Client: My target is a terminase from metagenomes, possibly just one domain of it: MKFKLNEIRLATEGLSEILQKELPVKTAYWLARFLSKVEAENASMEKARMNLIKKHAKKDKEGNPVFILDKDGKSTSQYDIPDMEAFQNEFIELTNEEVEIDFKPIKLEQLGDINLKPIILAKLGKIIEE

The starting design is a 67-residue minibinder: MSEAELKRRAEELLRELEAQAGDEGWPALRARFGALVFDLQERYPGPLPKNREEQIAYLRSVLERMQ

Predicted starting complex, target first:
């Protein structure tokens, strides 16, 4: 199946919630297999995100990325991005990249009798079929 | 997501993270942080927080800048 990286991110977040519930054992196994199959894609997305941040981050005289300072002169954990619009456009493009994942969707009935909020089902997206 | 909606969700999550003393509520709060974090990182890019203390510090820093 083809997935946007953002769809993989959302599905991963939805799975973190439903895997806390009492699912049928086989269903939990196949959903955990999805997480295993996308592990490399999630890692690659994080690496690409950090490279993109460092590309746009303000640099010091030695070429190192600069953090924003607070009012006391201490570093925050946020990079100083002079051209935020350019960063944001490239960030959105990154999250819209597509990858092929070898995964067969789980039928909704295979979740058993768990209660799901509609927003969690929407986050799972196309990994769950009717 | 609008800046106002993002601020509201970040404030709610920070309050709940600060109020949670034990580990029992942590998995649900971690999932909610994960669902919000990339919307925050679009505007406030930095290293991803690895634990509860780092998530609290990140949210506090972001909210200070939103004001």
């Amino acid at each position: 199946m083809k997935f946007k990286l953002n769809e993989i991110r959302l599905a991963t977040e939805g799975l973190s919630e439903i895997l806390q519930k009492e699912l049928p054992v086989k269903t939990a196994y196949w959903l955990a297999r999805f997480l295993s199959k996308v592990e490399a894609e999630n890692a690659s997305m994080e690496k690409a995100r950090m490279n993109l941040i460092k590309k746009h981050a303000k640099k010091d005289k030695e070429g190192n990325p600069v953090f924003i300072l607070d009012k006391d002169g201490k570093s925050t954990s946020q990079y100083d991005i002079p051209d935020m619009e350019a960063f944001q456009n490239e960030f959105i493009e990154l999250t819209n990249e597509e990858v092929e994942i070898d995964f067969k969707p789980i039928k909704l009935e295979q979740l058993g009798d768990i209660n799901l909020k509609p927003i969690i089902l929407a986050k799972l997206g196309k990994i769950i079929e009717e | 997501m609008s800046e106002a909606e993002l601020k509201r969700r970040a404030e709610e999550l920070l309050r709940e993270l600060e109020a949670q003393a034990g580990d029992e509520g942590w998995p649900a709060l971690r999932a909610r942080f994960g669902a919000l974090v990339f919307d925050l990182q679009e505007r406030y890019p930095g290293p991803l927080p690895k634990n509860r203390e780092e998530q609290i510090a990140y949210l506090r820093s972001v909210l200070e800048r939103m004001q």

How does it sit?

Consultant: The structures here are computed, and so is every gain or loss in binding; nothing is measured. On the binder's second helix, F38 lies against target R9, M45, R49 and F91. In the following loop, binder P45 nestles among target I53, I81 and F87 and pairs backbones with Y79. The third helix hydrogen-bonds to target Q78.

Client: The first candidate has E42G and Y44A. Binder E42 rests on target Q88 and F91, and Y44 on Q78. What happens?

Consultant: A large predicted loss, with no reliable placement of the binder. Trimming both side chains probably removes packing, and glycine may loosen the helix, but the effects can't be separated.

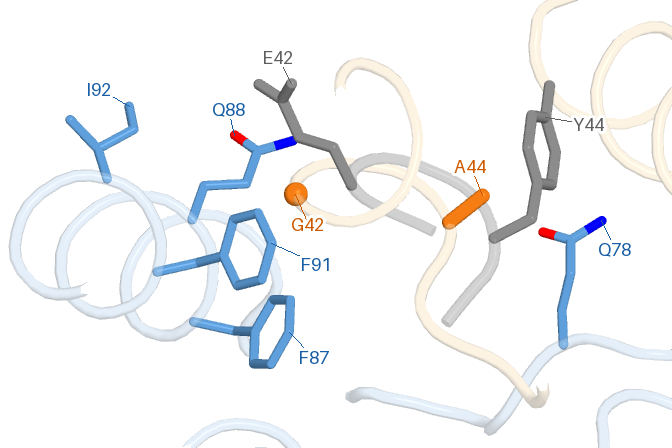
E42G and Y44A near target Q78, Q88 and F91, with old side chains gray, new ones orange and target residues blue. These views use one predicted model apiece and draw its polar contacts as dashes; the text follows the consensus of the predictions, so the two can differ.

Client: What about Q41R, S61D and R65H? Binder Q41 hydrogen-bonds to target R49, the other two to Q78.

Consultant: The predicted loss is large, and again the binder's position is uncertain. An arginine facing target R49 could be repelled, though any of these changes might be responsible.

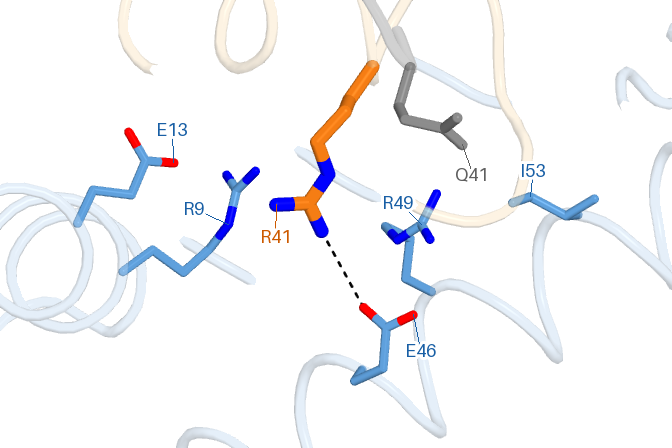
Q41R with target R9, E46 and R49.

Client: Take F38W and L48M. Binder F38 contacts target R9, M45, R49 and F91, and L48 leans on R49.

Consultant: A predicted gain, making this the best design so far. W38 keeps those partners and reaches target T95, while M48 stays on R49. The broader ring may fill the site better, although methionine could contribute too.

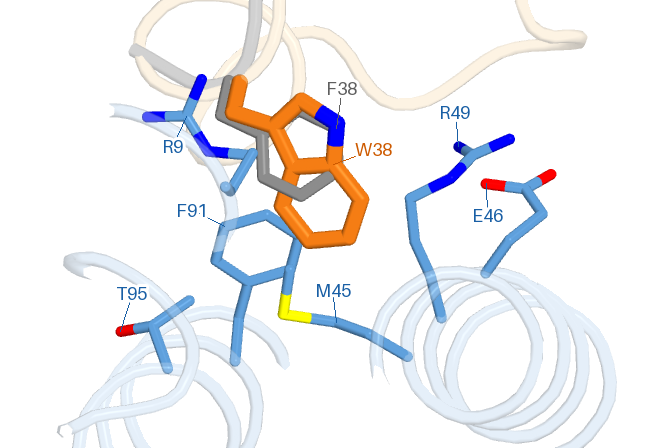
F38W among target R9, M45, R49, F91 and T95.

Client: Suppose we add G34S, E42P and G46S. The binder's glycines make backbone hydrogen bonds, G34 to target R9 and G46 to R49, and E42 now lies against Q88, F91 and I92.

Consultant: Together they bring a predicted gain, and all are carried forward. S34 only grazes target R9 and E13, S46 keeps the R49 bond, and P42 rests on F91 with a backbone bond to Q88. Binder Q41 settles against R49 and F91, though some contacts elsewhere go, including W38's with T95. Replacing glycines and adding proline may stiffen the binder in a useful shape.

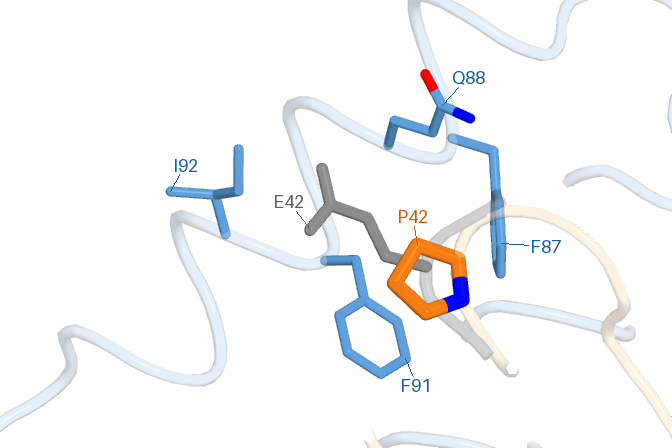
E42P beside target F87, Q88, F91 and I92.

Client: And S61T? Binder S61 hydrogen-bonds to target Q78 and the backbone of T76.

Consultant: That is a predicted loss. Threonine keeps both bonds, so the contacts don't explain it; its branched side chain may suit the helix less well.

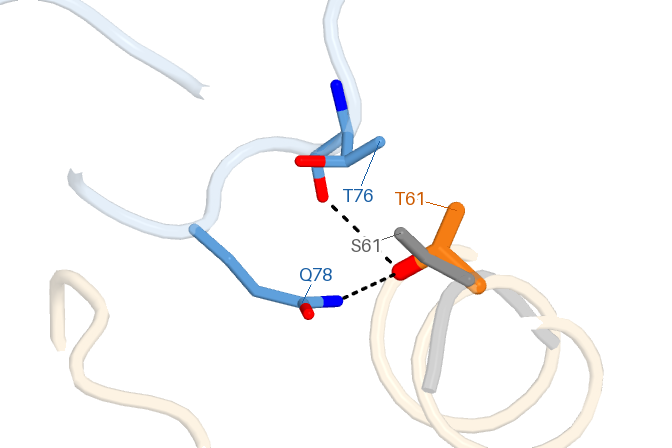
S61T with target T76 and Q78.

Client: How does W38N fare, replacing the ring against target R9, M45, R49 and F91?

Consultant: It gives a predicted loss. N38 still touches R9 and hydrogen-bonds to target E13, but leaves M45, R49 and F91, and binder Q41 loses packing too. A polar bond apparently can't replace a broad ring here.

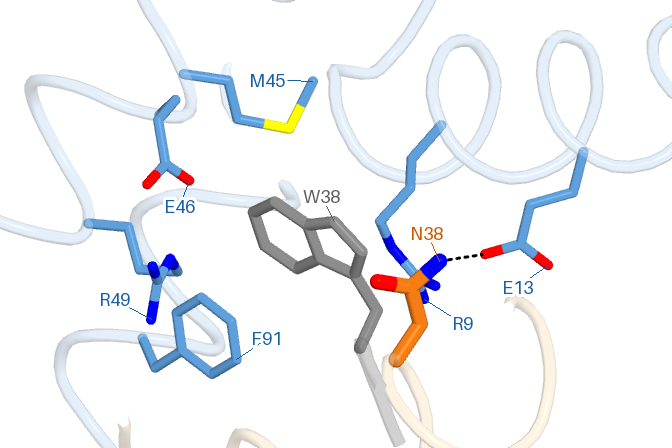
W38N near target R9, E13, M45, R49 and F91.

Client: Consider E24Q, S46G and P47V. Binder E24 has no lasting target contact, S46 bonds through its backbone to target R49, and P47 sits on F67 and Y79.

Consultant: The set comes out as a predicted loss. Q24 remains free and G46 keeps its bond. V47 retains its partners and adds a backbone bond to target S77, but binder Y44 comes off Q78. This candidate alone can't say which change costs.

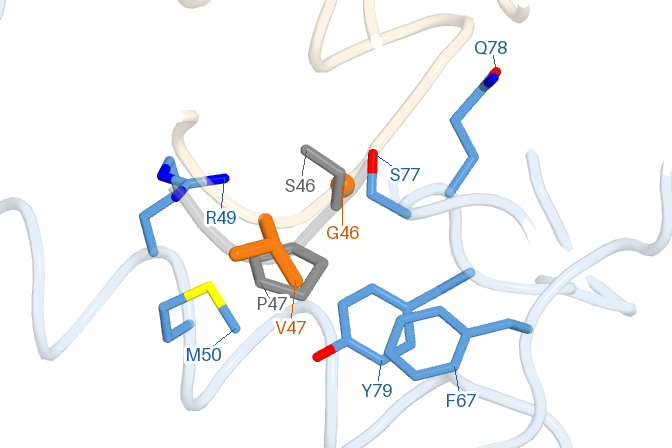
S46G and P47V near target R49, F67, S77 and Y79.

Client: What of R43Y? Binder R43 just brushes target M84 and Q88.

Consultant: Predicted binding is essentially unchanged, so R43 stays. Tyrosine does lie against Q88, but contact at this edge seems to count for little.

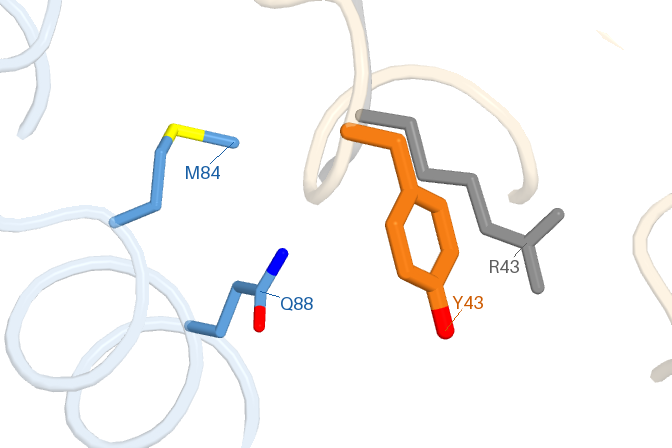
R43Y beside target M84 and Q88.

Client: And D39Y, Y44H and S46Y? Binder D39 skims target R9, Y44 rests on Q78, and S46 has its backbone bond to R49.

Consultant: They produce a large predicted loss, leaving no trustworthy arrangement to inspect. Tyrosine at 46 may crowd the loop, but the other changes could matter as much.

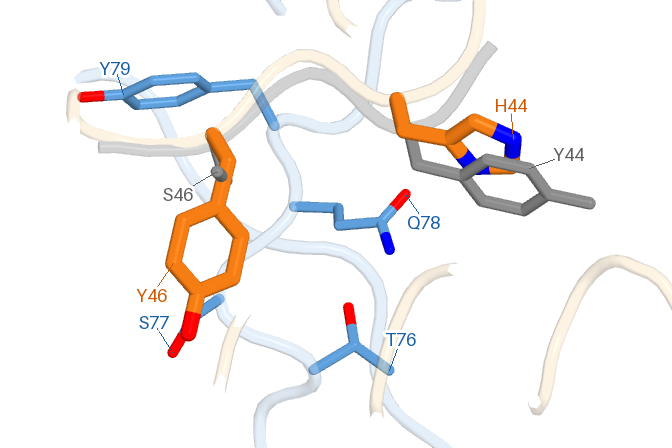
S46Y and Y44H near target T76, S77, Q78 and Y79.

Client: Take P42A with R65Y. Binder P42 touches target F91 and bonds to Q88; R65 lies along Q78 and hydrogen-bonds to it.

Consultant: Here the predicted loss is large. A42 keeps F91 but drops the Q88 bond, Y65 contacts target I68 and Q78 without a hydrogen bond, and binder Q41 leaves F91. The added aromatic contact apparently doesn't make up for what goes.

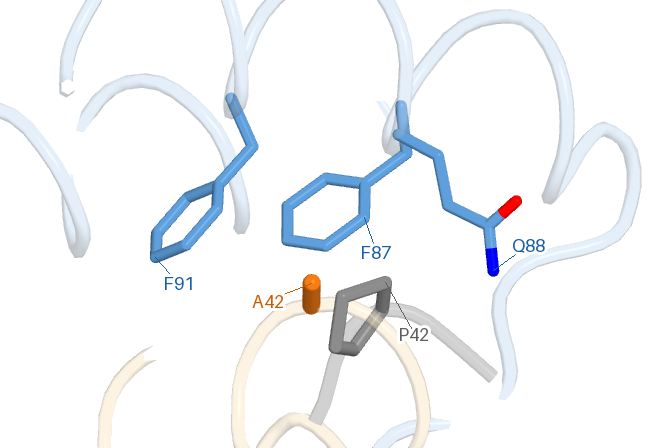
P42A beside target F87, Q88 and F91.

Client: What does V62P do? Binder V62 hardly reaches target Q78.

Consultant: It causes a large predicted loss. P62 has no lasting target contact, but there was little to lose. More likely, proline disrupts the third helix, which presents binder S61 and R65 to Q78.

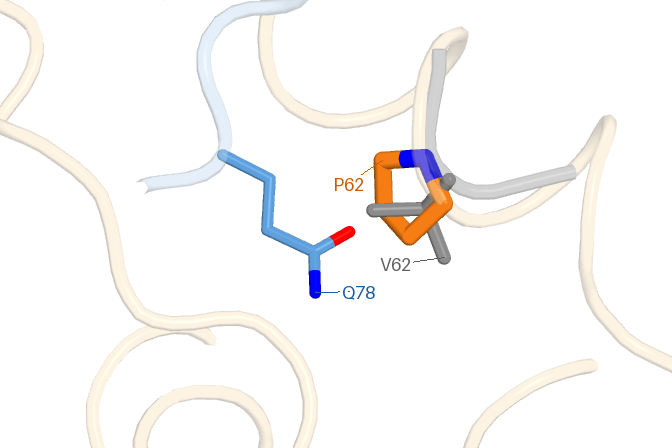
V62P near target Q78.

Client: And S46W, at the serine whose backbone bonds to target R49?

Consultant: A large predicted loss, with no dependable bound structure. Glycine and serine both keep that bond, whereas the tyrosine and tryptophan candidates both lose their placement, which suggests little room for a ring.

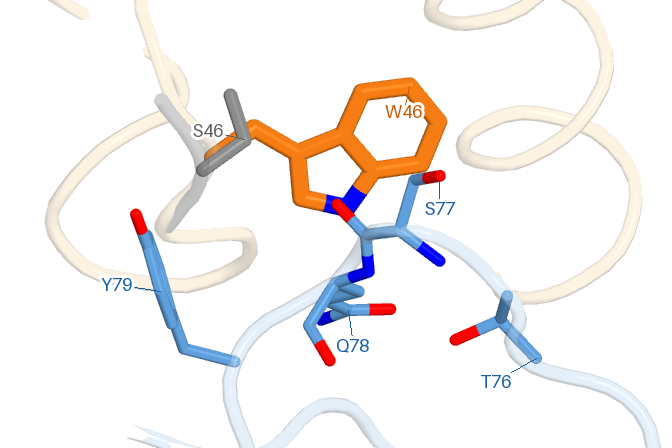
S46W near target T76, S77, Q78 and Y79.

Client: How about P27N, P42M and Y44F? Binder P27 grazes target Q20, P42 meets Q88 and F91, and Y44 meets Q78.

Consultant: They amount to a predicted loss. M42 covers Q88, F91 and I92 without the backbone bond, F44 keeps Q78, and N27 brushes target L19, A32 and L35. Binder R30 finds target S36 and E39, while W38 leaves R9 and M45. The binder seems to shift, trading central packing for outlying contacts.

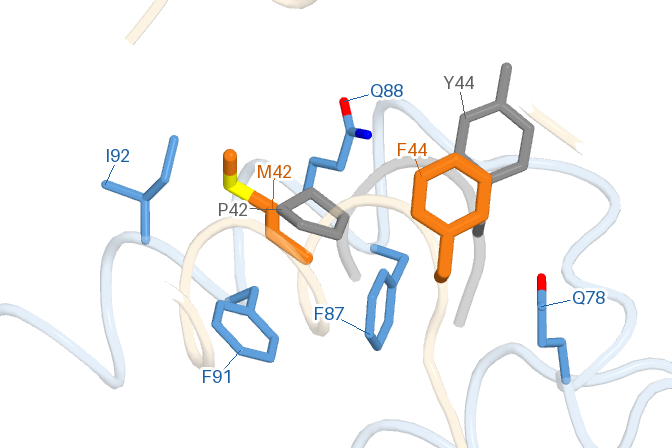
P42M and Y44F with target Q78, Q88, F91 and I92.

Client: Consider A35E and M48V. Binder A35 lightly touches target R9, E13 and K123, and M48 now only skims E46 and R49.

Consultant: The pair yields a predicted loss, even though E35 forms a salt bridge with target K123 and a backbone bond to E13. V48 still only skims its neighbours. The contacts leave this unexplained, though a charge near E13 could be unwelcome.

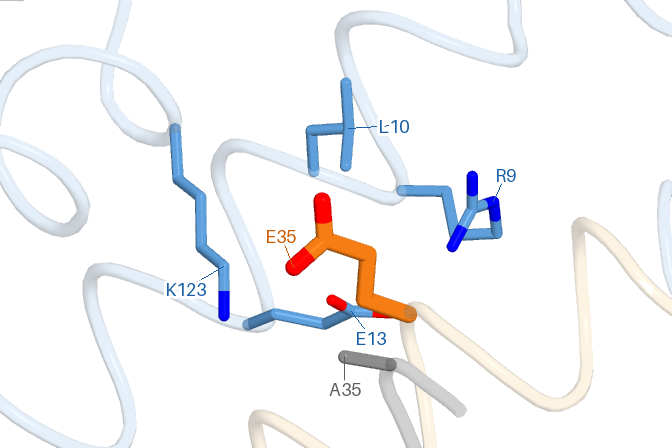
A35E near target R9, E13 and K123.

Client: What about R43K, V62A and R65A? Binder R43 brushes target M84 and Q88, V62 brushes Q78, and R65 lies along Q78 and bonds to it.

Consultant: The result is a predicted loss. K43 and A62 touch as lightly as before, while A65 gives up the hold on Q78. That is a plausible cause, though not an isolated one.

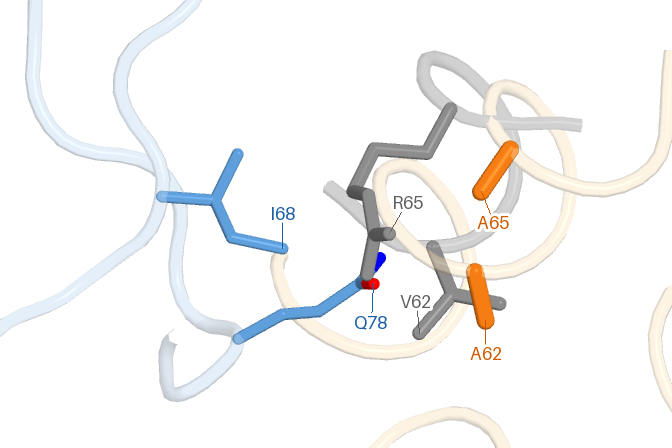
R65A and V62A near target I68 and Q78.

Client: And P47V by itself, where the proline sits on target F67 and Y79?

Consultant: A predicted gain, and it is kept. V47 holds both rings and bonds backbone to backbone with target S77, probably through the amide hydrogen that proline lacks. Binder S46 and Y58 now contact Q78, and M48 settles on R49. The earlier loss with P47V therefore points to E24Q, S46G or the combination.

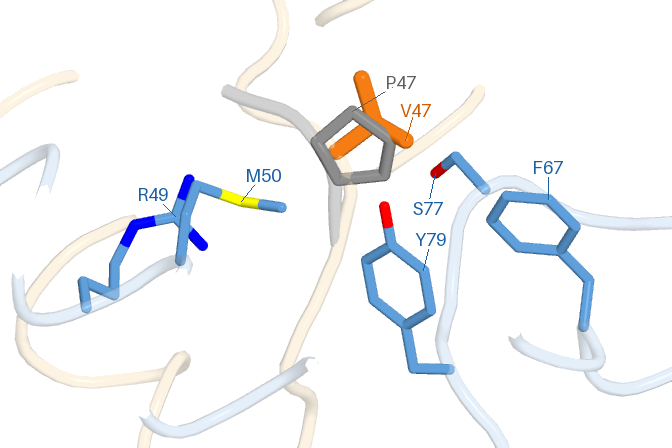
P47V with target F67, S77 and Y79.

Client: Which design is best overall?

Consultant: The one carrying G34S, F38W, E42P, G46S, P47V and L48M, a large predicted gain over the start, with a confidently modelled interface: MSEAELKRRAEELLRELEAQAGDEGWPALRARFSALVWDLQPRYPSVMPKNREEQIAYLRSVLERMQ

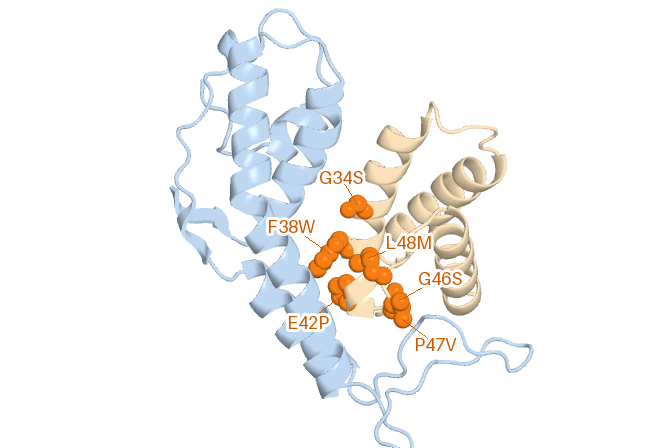
The final complex, target pale blue and binder pale orange, with side chains that differ from the start as orange spheres.

Client: So what does this target want?

Consultant: The predictions favor a large aromatic at binder 38, against target R9, M45, R49 and F91, supported by Q41 bonding to R49 and P42 on F91. In the binder's loop they favor a ring at 44 on target Q78, P45 in the hydrophobic patch of I53, I81 and F87, a small residue at 46, and valine at 47, which covers F67 and Y79 while offering its backbone to S77. An intact third helix should present S61 and R65 to target Q78.

They argue against a small polar residue at binder 38, bulk at 46, threonine at 61 and proline at 62. Extra contacts or salt bridges at the rim bring no predicted gain in these candidates.